Biochemist: The target is a Gemmobacter response regulator, possibly just one domain of it. The site mixes greasy helical side chains with an aspartate and several lysines. How does a nanobody cover the grease while satisfying the charges?

The target sequence: MSDPRIIHVDDCPDIRVLVKIALETVAGLPLVQFESGDEVVRHAQDIEADLFLLDVMMPGLTGPQAFQQLRAMPRFSATPAIFLTAKATERELKDLKGPGILGTITKPFDALTLGQQIRALWDASLFGRVA

The starting nanobody, numbered sequentially along the chain: QVQLVESGGGLVQAGGTLKLSCAASGSTSGIFLQAWYRQAPGKQRELVASIFLGAIPNYADSVKGRFTISKDNAENTLYLRMNSLKPEDTAVYYCKAMESSPSGYNYYWGQGTQVTVSS

Predicted starting complex, target first:
């Protein structure tokens, strides 16, 4: 089993720093980061991703909206996502369930354990596909 | 509550050096990430550097190798040492601190200190 190529999207620079530290420095998981849903969609044909890690609330395209657009592309039609969310309205909870969504991680998260949480969700998804 | 006060800004010639300070006071034990932001005239505020738990730094590409962020935990003071300054580094520099709250994160900002780099 190889580690996933992770694409992270969040409009908050501090959260991008925390996730970068949590994944690259603490967990040894490489990632590529984008500042918006619009940006990742614009670059979608030139990136490689096994897993999307998406903030829910962003200006422009929200995380669920960006995921919907990415999943509509053949190259990402089977690529799963994990959402990072502070609080979810009833409407946002509906958008956070569905095909390819491995789960949610609630803010605030612990930068020292975030990578373990993501690995657990990823490994569970691979076990279901492989076993 | 946390209060942040920046100092050390000023006028400097291109190629020069400045050291910014950000003194933190109040209930600071929950702060896990501190940062310097800057806002140049007519531009959006941007992240310059951050430090996690006073130990793990991160830098914007535009300042990497020239700026050094550090924290003195005993004095509760964040620093930004800026070397090889360029006119494009001219901006108001802001200190920021971040802690967890039950509903997300609390952010604290300083008032800013002006850095002007003459060509």
């Amino acid at each position: 089993m190889s580690d996933p190529r992770i694409i992270h999207v969040d409009d908050c620079p501090d959260i991008r720093v925390l996730v970068k530290i949590a994944l690259e420095t603490v967990a040894g998981l490489p990632l590529v980061q984008f500042e918006s849903g619009d940006e990742v969609v614009r670059h979608a044909q030139d990136i490689e991703a096994d897993l999307f890690l998406l903030d829910v609330m962003m200006p422009g395209l929200t995380g669920p909206q960006a995921f919907q657009q990415l999943r509509a592309m053949p190259r990402f039609s089977a690529t799963p996502a994990i959402f990072l969310t502070a609080k979810a309205t009833e409407r946002e909870l509906k958008d956070l369930k569905g095909p390819g969504i491995l789960g949610t991680i609630t803010k605030p998260f612990d930068a020292l354990t975030l990578g373990q949480q993501i690995r657990a969700l990823w490994d569970a998804s691979l076990f279901g596909r492989v076993a | 509550q946390v209060q942040l006060v920046e100092s050390g800004g000023g006028l400097v010639q291109a190629g020069g050096t400045l050291k910014l300070s950000c003194a933190a006071s109040g209930s600071t034990s929950g702060i896990f990430l501190q940062a310097w932001y800057r806002q140049a005239p007519g531009k959006q505020r941007e992240l310059v550097a951050s430090i996690f738990l006073g130990a793990i730094p991160n830098y914007a590409d535009s300042v990497k190798g020239r700026f050094t962020i550090s924290k003195d935990n005993a004095e509760n003071t964040l620093y930004l040492r800026m070397n090889s300054l360029k006119p494009e580094d001219t901006a108001v520099y802001y200190c920021k601190a971040m802690e967890s709250s039950p509903s997300g994160y609390n952010y604290y900002w300083g008032q800013g200190t002006q850095v002007t780099v003459s060509s």

Structural biologist: Mutants can help tell us. The structures, and every verdict on binding, are computed rather than measured.

Biochemist: Take Ser103→Tyr/Tyr105→Leu in the nanobody's CDR3.

Structural biologist: Ser103 grazes target Lys87. Tyr105 lies against target Ile15, Lys107 and Pro108 and hydrogen-bonds to the Phe109 backbone. Computed binding falls sharply, with no reliable placement. Leucine lacks both ring and hydroxyl, but either mutation could be responsible.

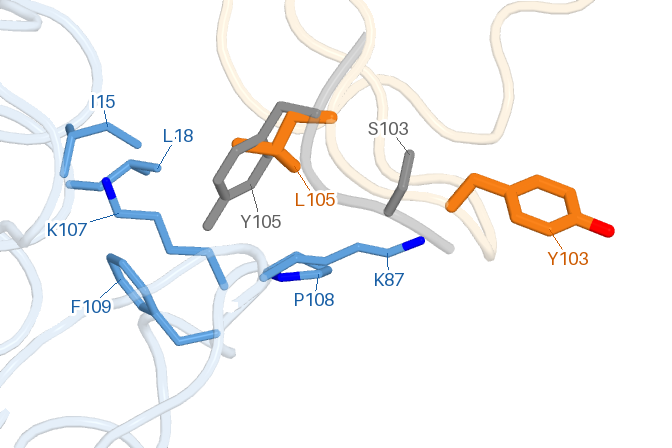
Ser103→Tyr/Tyr105→Leu overlaid on the earlier pose near target Ile15, Lys87 and Pro108, with old side chains gray, new ones orange and target residues blue. Only one of the repeated predictions is pictured each time, with dashes for its possible hydrogen bonds; the text counts only contacts that most of the models share.

Biochemist: What about Gly104→Leu?

Structural biologist: This CDR3 glycine skims target Lys107 and Pro108. The mutant is a much poorer predicted binder and has no trustworthy pose. The loop may need glycine's flexibility or small size.

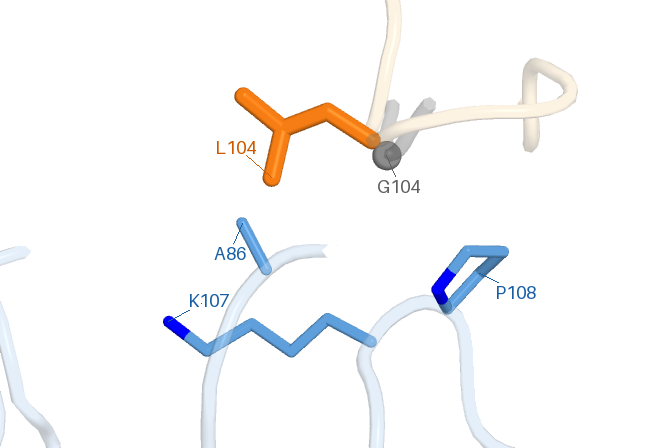
Gly104→Leu near target Ala86, Lys107 and Pro108.

Biochemist: And Tyr105→Trp?

Structural biologist: That replaces the ring lying on target Ile15, Lys107 and Pro108. The modelled interaction gets far weaker, and the pose uncertain. A bulkier indole probably cannot reproduce tyrosine's fit and its bond to the Phe109 backbone.

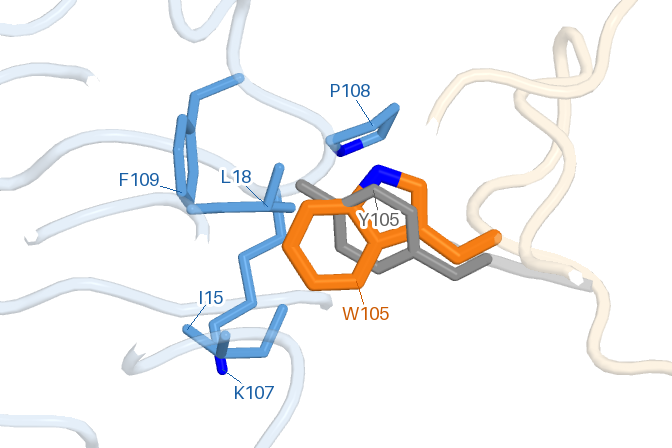
Tyr105→Trp overlaid on the earlier pose near target Ile15, Pro108 and Phe109.

Biochemist: Suppose both lose their hydroxyls in Tyr105→Phe/Tyr107→Phe?

Structural biologist: Tyr105 makes that backbone bond, while nanobody Tyr107, also in CDR3, brushes target Cys12, Asp14 and Ile15. Computed binding drops steeply. Phe105 keeps the packing and adds target Leu18 and Phe109, and Phe107 meets Cys12 and Asp14, but the backbone bond disappears. Elsewhere, nanobody Leu33 gains target Val17, Ile56 leaves target Ile21, and Asn58 loses its bond to target Lys20. The missing hydroxyl at 105 is a plausible cause, though not isolated.

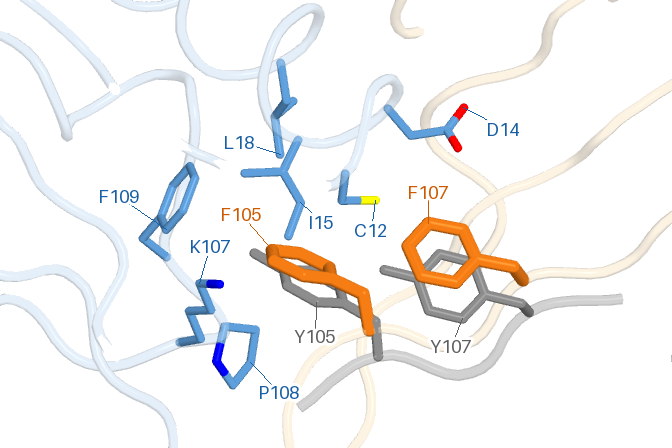
Tyr105→Phe/Tyr107→Phe near target Asp14, Ile15 and Phe109.

Biochemist: How does Leu33→Phe fare in CDR1?

Structural biologist: Leu33 rests on target Leu18. Predicted binding is essentially unchanged. The ring also reaches target Asp14 and Val17, so there seems to be room for a larger hydrophobe, without any reward.

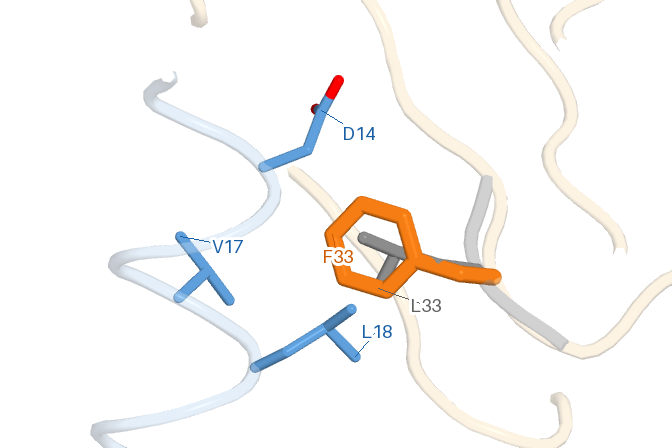
Leu33→Phe beside target Asp14, Val17 and Leu18.

Biochemist: And Ser50→Gly in CDR2?

Structural biologist: Ser50 only just reaches target Val17. The mutation is predicted to weaken binding greatly, leaving no dependable pose. So light a contact hardly explains that; glycine may loosen the strand supporting CDR2.

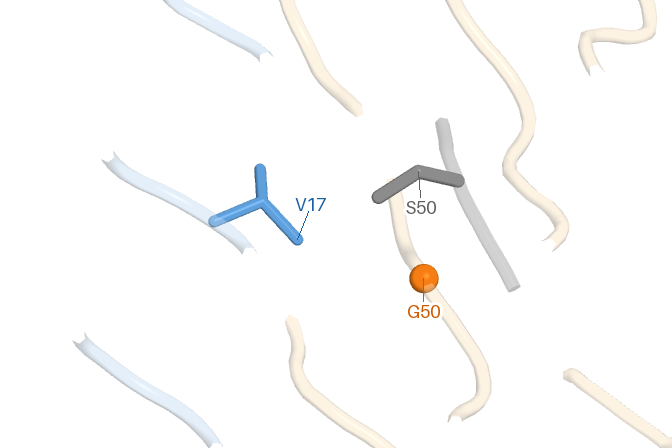
Ser50→Gly beside target Val17.

Biochemist: What happens with Asn58→Ser/Ser100→Asp?

Structural biologist: Asn58, in CDR2, touches target Val17 and hydrogen-bonds to Lys20. Ser100, in CDR3, sits against target Pro108. The modelled interaction becomes much weaker, with no settled arrangement. Serine may fall short of the lysine, or aspartate may be costly to bury against proline.

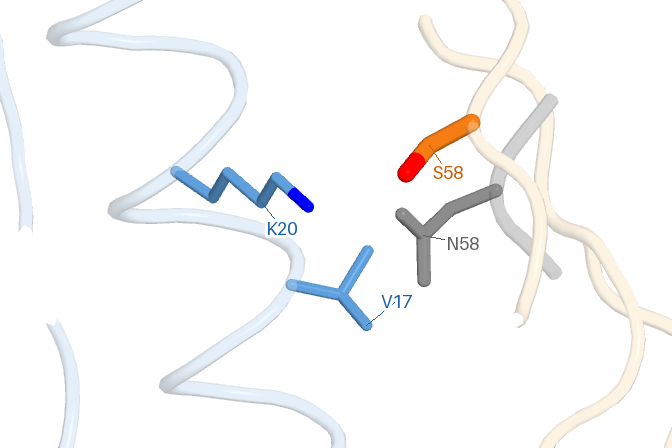
The Asn58→Ser mutation near target Val17 and Lys20.

Biochemist: What does Ser103→Tyr do alone?

Structural biologist: The serine has only its glancing contact with target Lys87. Computed binding goes down, though less than with Tyr105→Leu alongside. The new ring finds no lasting partner, and the comparison suggests that losing Tyr105 added to the earlier damage.

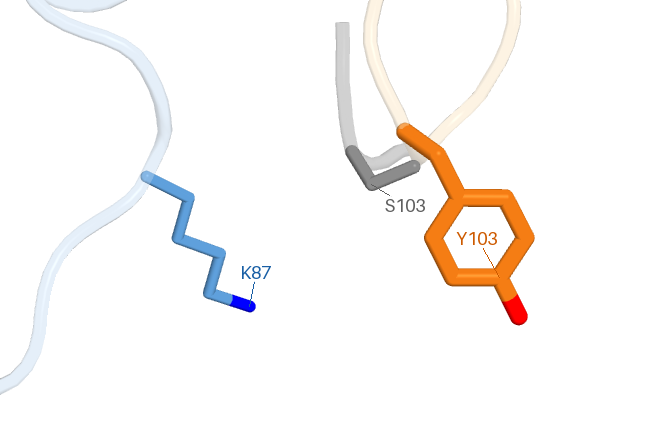
Ser103→Tyr near target Lys87.

Biochemist: And Asn58→Asp?

Structural biologist: That puts a charge on the side chain touching target Val17 and Lys20. It is a better predicted binder and becomes the best design so far. Asp58 lies against Lys20 and forms a salt bridge, probably adding electrostatic attraction with little change in size.

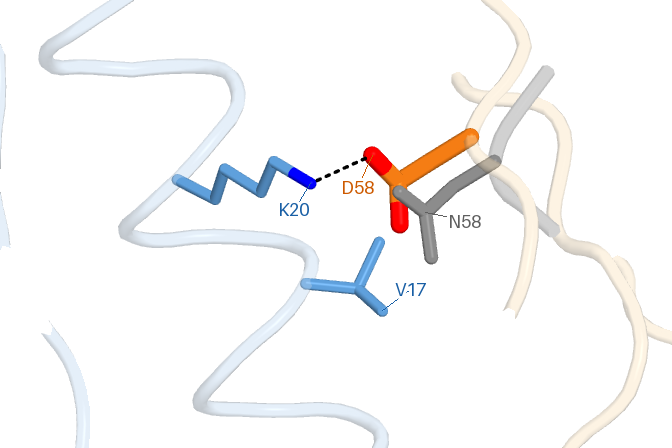
Asn58→Asp beside target Val17 and Lys20.

Biochemist: With Asp58 carried forward, what about Pro102→Ser?

Structural biologist: The backbone of this CDR3 proline hydrogen-bonds to target Lys87. Computed binding holds about level, so proline stays. Serine merely brushes Lys87, suggesting that the bond contributes little.

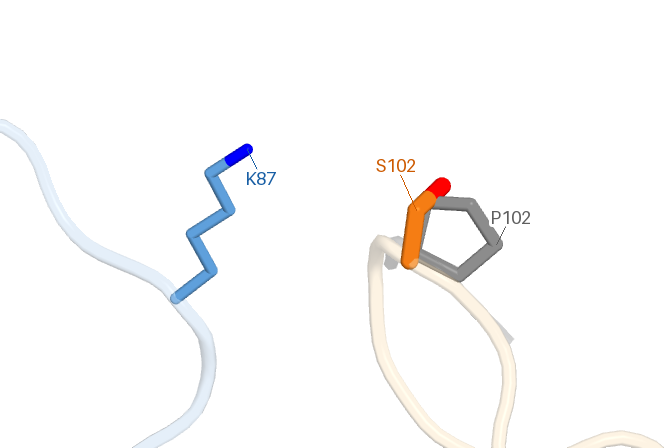
Pro102→Ser near target Lys87.

Biochemist: Then Leu53→Arg/Tyr107→His?

Structural biologist: Leu53, in CDR2, grazes target Leu112, and nanobody Tyr107 now leans on target Asp14. Predicted binding declines sharply. Arg53 still grazes Leu112, while His107 scarcely reaches Asp14. Nanobody Tyr105 gains target Leu18 but loses target Lys107, and nanobody Lys64 moves away from the like-charged target Lys20. Disturbed CDR3 packing may outweigh that relief, but neither mutation can be singled out.

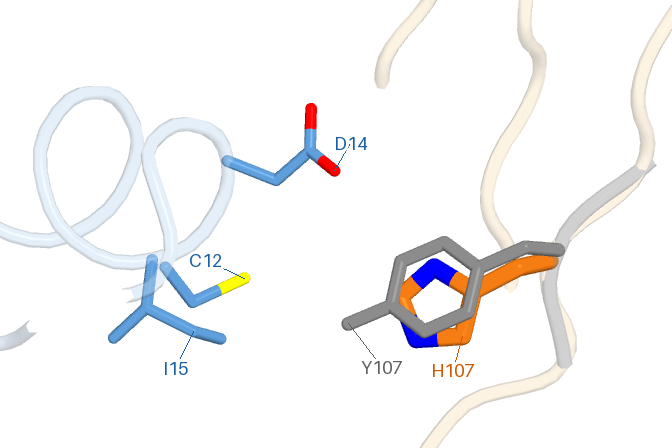
The Tyr107→His mutation near target Cys12, Asp14 and Ile15.

Biochemist: How about Tyr107→Arg?

Structural biologist: This again replaces the ring against target Asp14. The modelled interaction is about as strong as before, and tyrosine is retained. Arginine forms a salt bridge to Asp14, but the nanobody's framework Tyr37 loses its hydrogen bond to that aspartate, and its Lys96 no longer packs there. The gain and losses probably cancel.

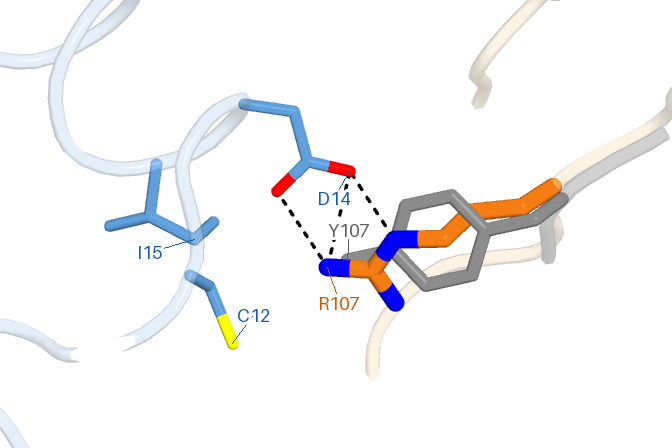
Tyr107→Arg near target Cys12, Asp14 and Ile15.

Biochemist: And Lys96→Ala, at the base of CDR3?

Structural biologist: Lys96 packs against target Asp14 and pairs with its charge. Computed binding plunges, and no convincing pose emerges. Alanine likely leaves the carboxylate in the interface without a countercharge.

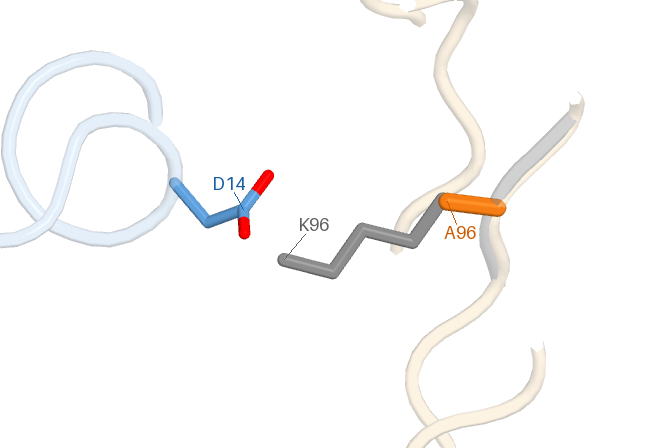
Lys96→Ala overlaid on the earlier pose beside target Asp14.

Biochemist: What of Phe52→Tyr/Tyr107→His?

Structural biologist: Phe52, in CDR2, nestles among target Leu18, Ile21, Ala111 and Leu112, while nanobody Tyr107 contacts target Asp14. This is a far poorer predicted binder than the best design so far. Tyr52 loses Leu112, and His107 hardly meets Asp14. A hydroxyl may suit that greasy patch badly, but both mutants containing His107 fare poorly, so the histidine could be responsible.

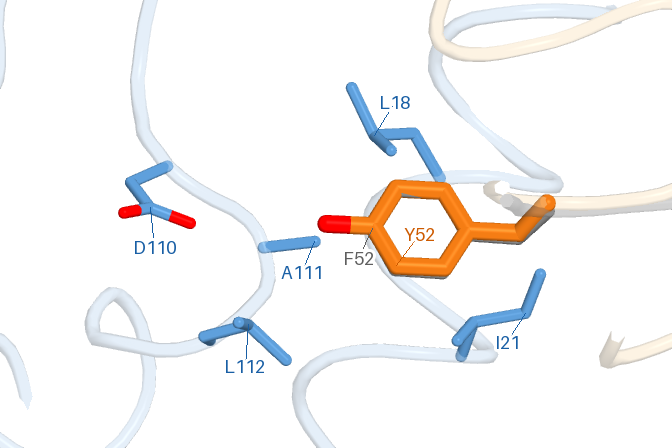
The Phe52→Tyr mutation among target Leu18, Ile21, Ala111 and Leu112.

Biochemist: And Tyr105→Thr?

Structural biologist: Tyr105 still spans target Ile15, Lys107 and Pro108 and bonds to the Phe109 backbone. The swap is predicted to weaken binding severely, and the placement becomes unreliable. Threonine has a hydroxyl but is probably too short to deliver it or fill the space.

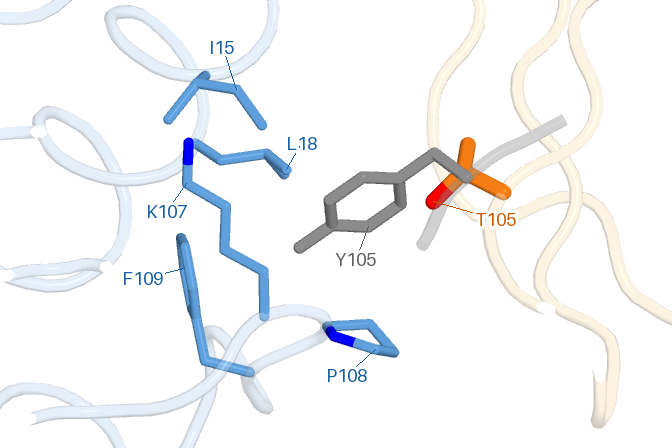
Tyr105→Thr overlaid on the earlier pose near target Ile15, Pro108 and Phe109.

Biochemist: What about Phe32→Val/Gln34→Met in CDR1?

Structural biologist: Phe32 touches target Leu18, and Gln34 has no steady partner on the target. Computed binding goes up, making this the best design so far. Neither new side chain keeps a target contact. Instead, nanobody Leu33 gains target Val17, Met98 gains Ile15 and Tyr105 gains Leu18, while Ser100 leaves target Pro108. The pair may help neighboring side chains settle onto the helix, though their separate contributions are unknown.

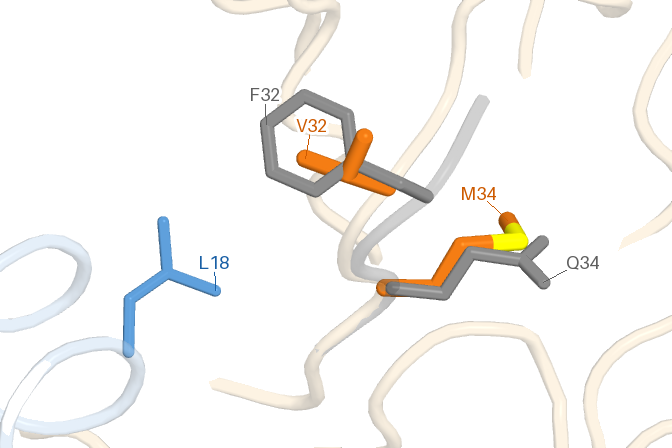
Phe32→Val/Gln34→Met near target Leu18.

Biochemist: Keeping those, what does Leu33→Asp/Tyr107→Val do?

Structural biologist: Leu33 now covers target Asp14, Val17 and Leu18, and nanobody Tyr107 rests on that same aspartate. The modelled interaction gets far weaker, without a credible pose. Asp33 would put a negative charge beside Asp14 and a hydrophobic surface, although the short valine may also contribute.

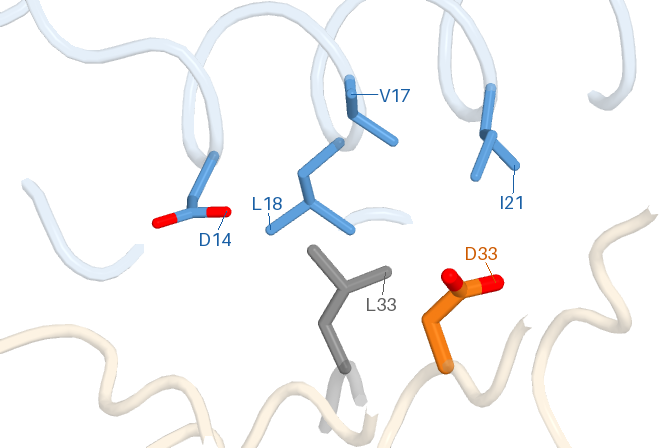
The Leu33→Asp mutation near target Asp14, Val17, Leu18 and Ile21.

Biochemist: Which design comes out best overall?

Structural biologist: The one carrying Phe32→Val/Gln34→Met/Asn58→Asp. It is a far better predicted binder than the starting nanobody, with a confidently modelled interface.

Its sequence: QVQLVESGGGLVQAGGTLKLSCAASGSTSGIVLMAWYRQAPGKQRELVASIFLGAIPDYADSVKGRFTISKDNAENTLYLRMNSLKPEDTAVYYCKAMESSPSGYNYYWGQGTQVTVSS

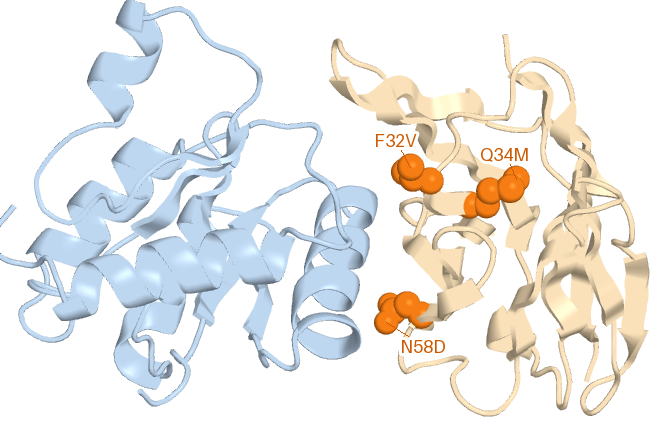
The final complex, with the target pale blue, the nanobody pale orange and side chains that differ from the start as orange spheres.

Biochemist: So what does this target want from a binder?

Structural biologist: The predictions favor hydrophobic cover with well-placed charges. The nanobody's Leu33, Phe52, Ile56 and Met98 cover the greasy surface around target Val17, Leu18 and Ile21, and phenylalanine also serves at 33. Target Asp14 wants the nanobody's Lys96, supported by Tyr37, and target Lys20 prefers aspartate to asparagine at nanobody position 58. Position 105 favors tyrosine, whose ring packs on target Ile15 and Pro108 while it bonds to the Phe109 backbone.

In the nanobody, the predictions also favor keeping Ser50 and Gly104 and taking Val32 and Met34 together. Avoid bulk at 103 and 104, and treat acid at 33 and histidine at 107 as suspect, though neither appears alone. Extra contacts bring no assured gain in predicted binding, especially when they displace existing ones.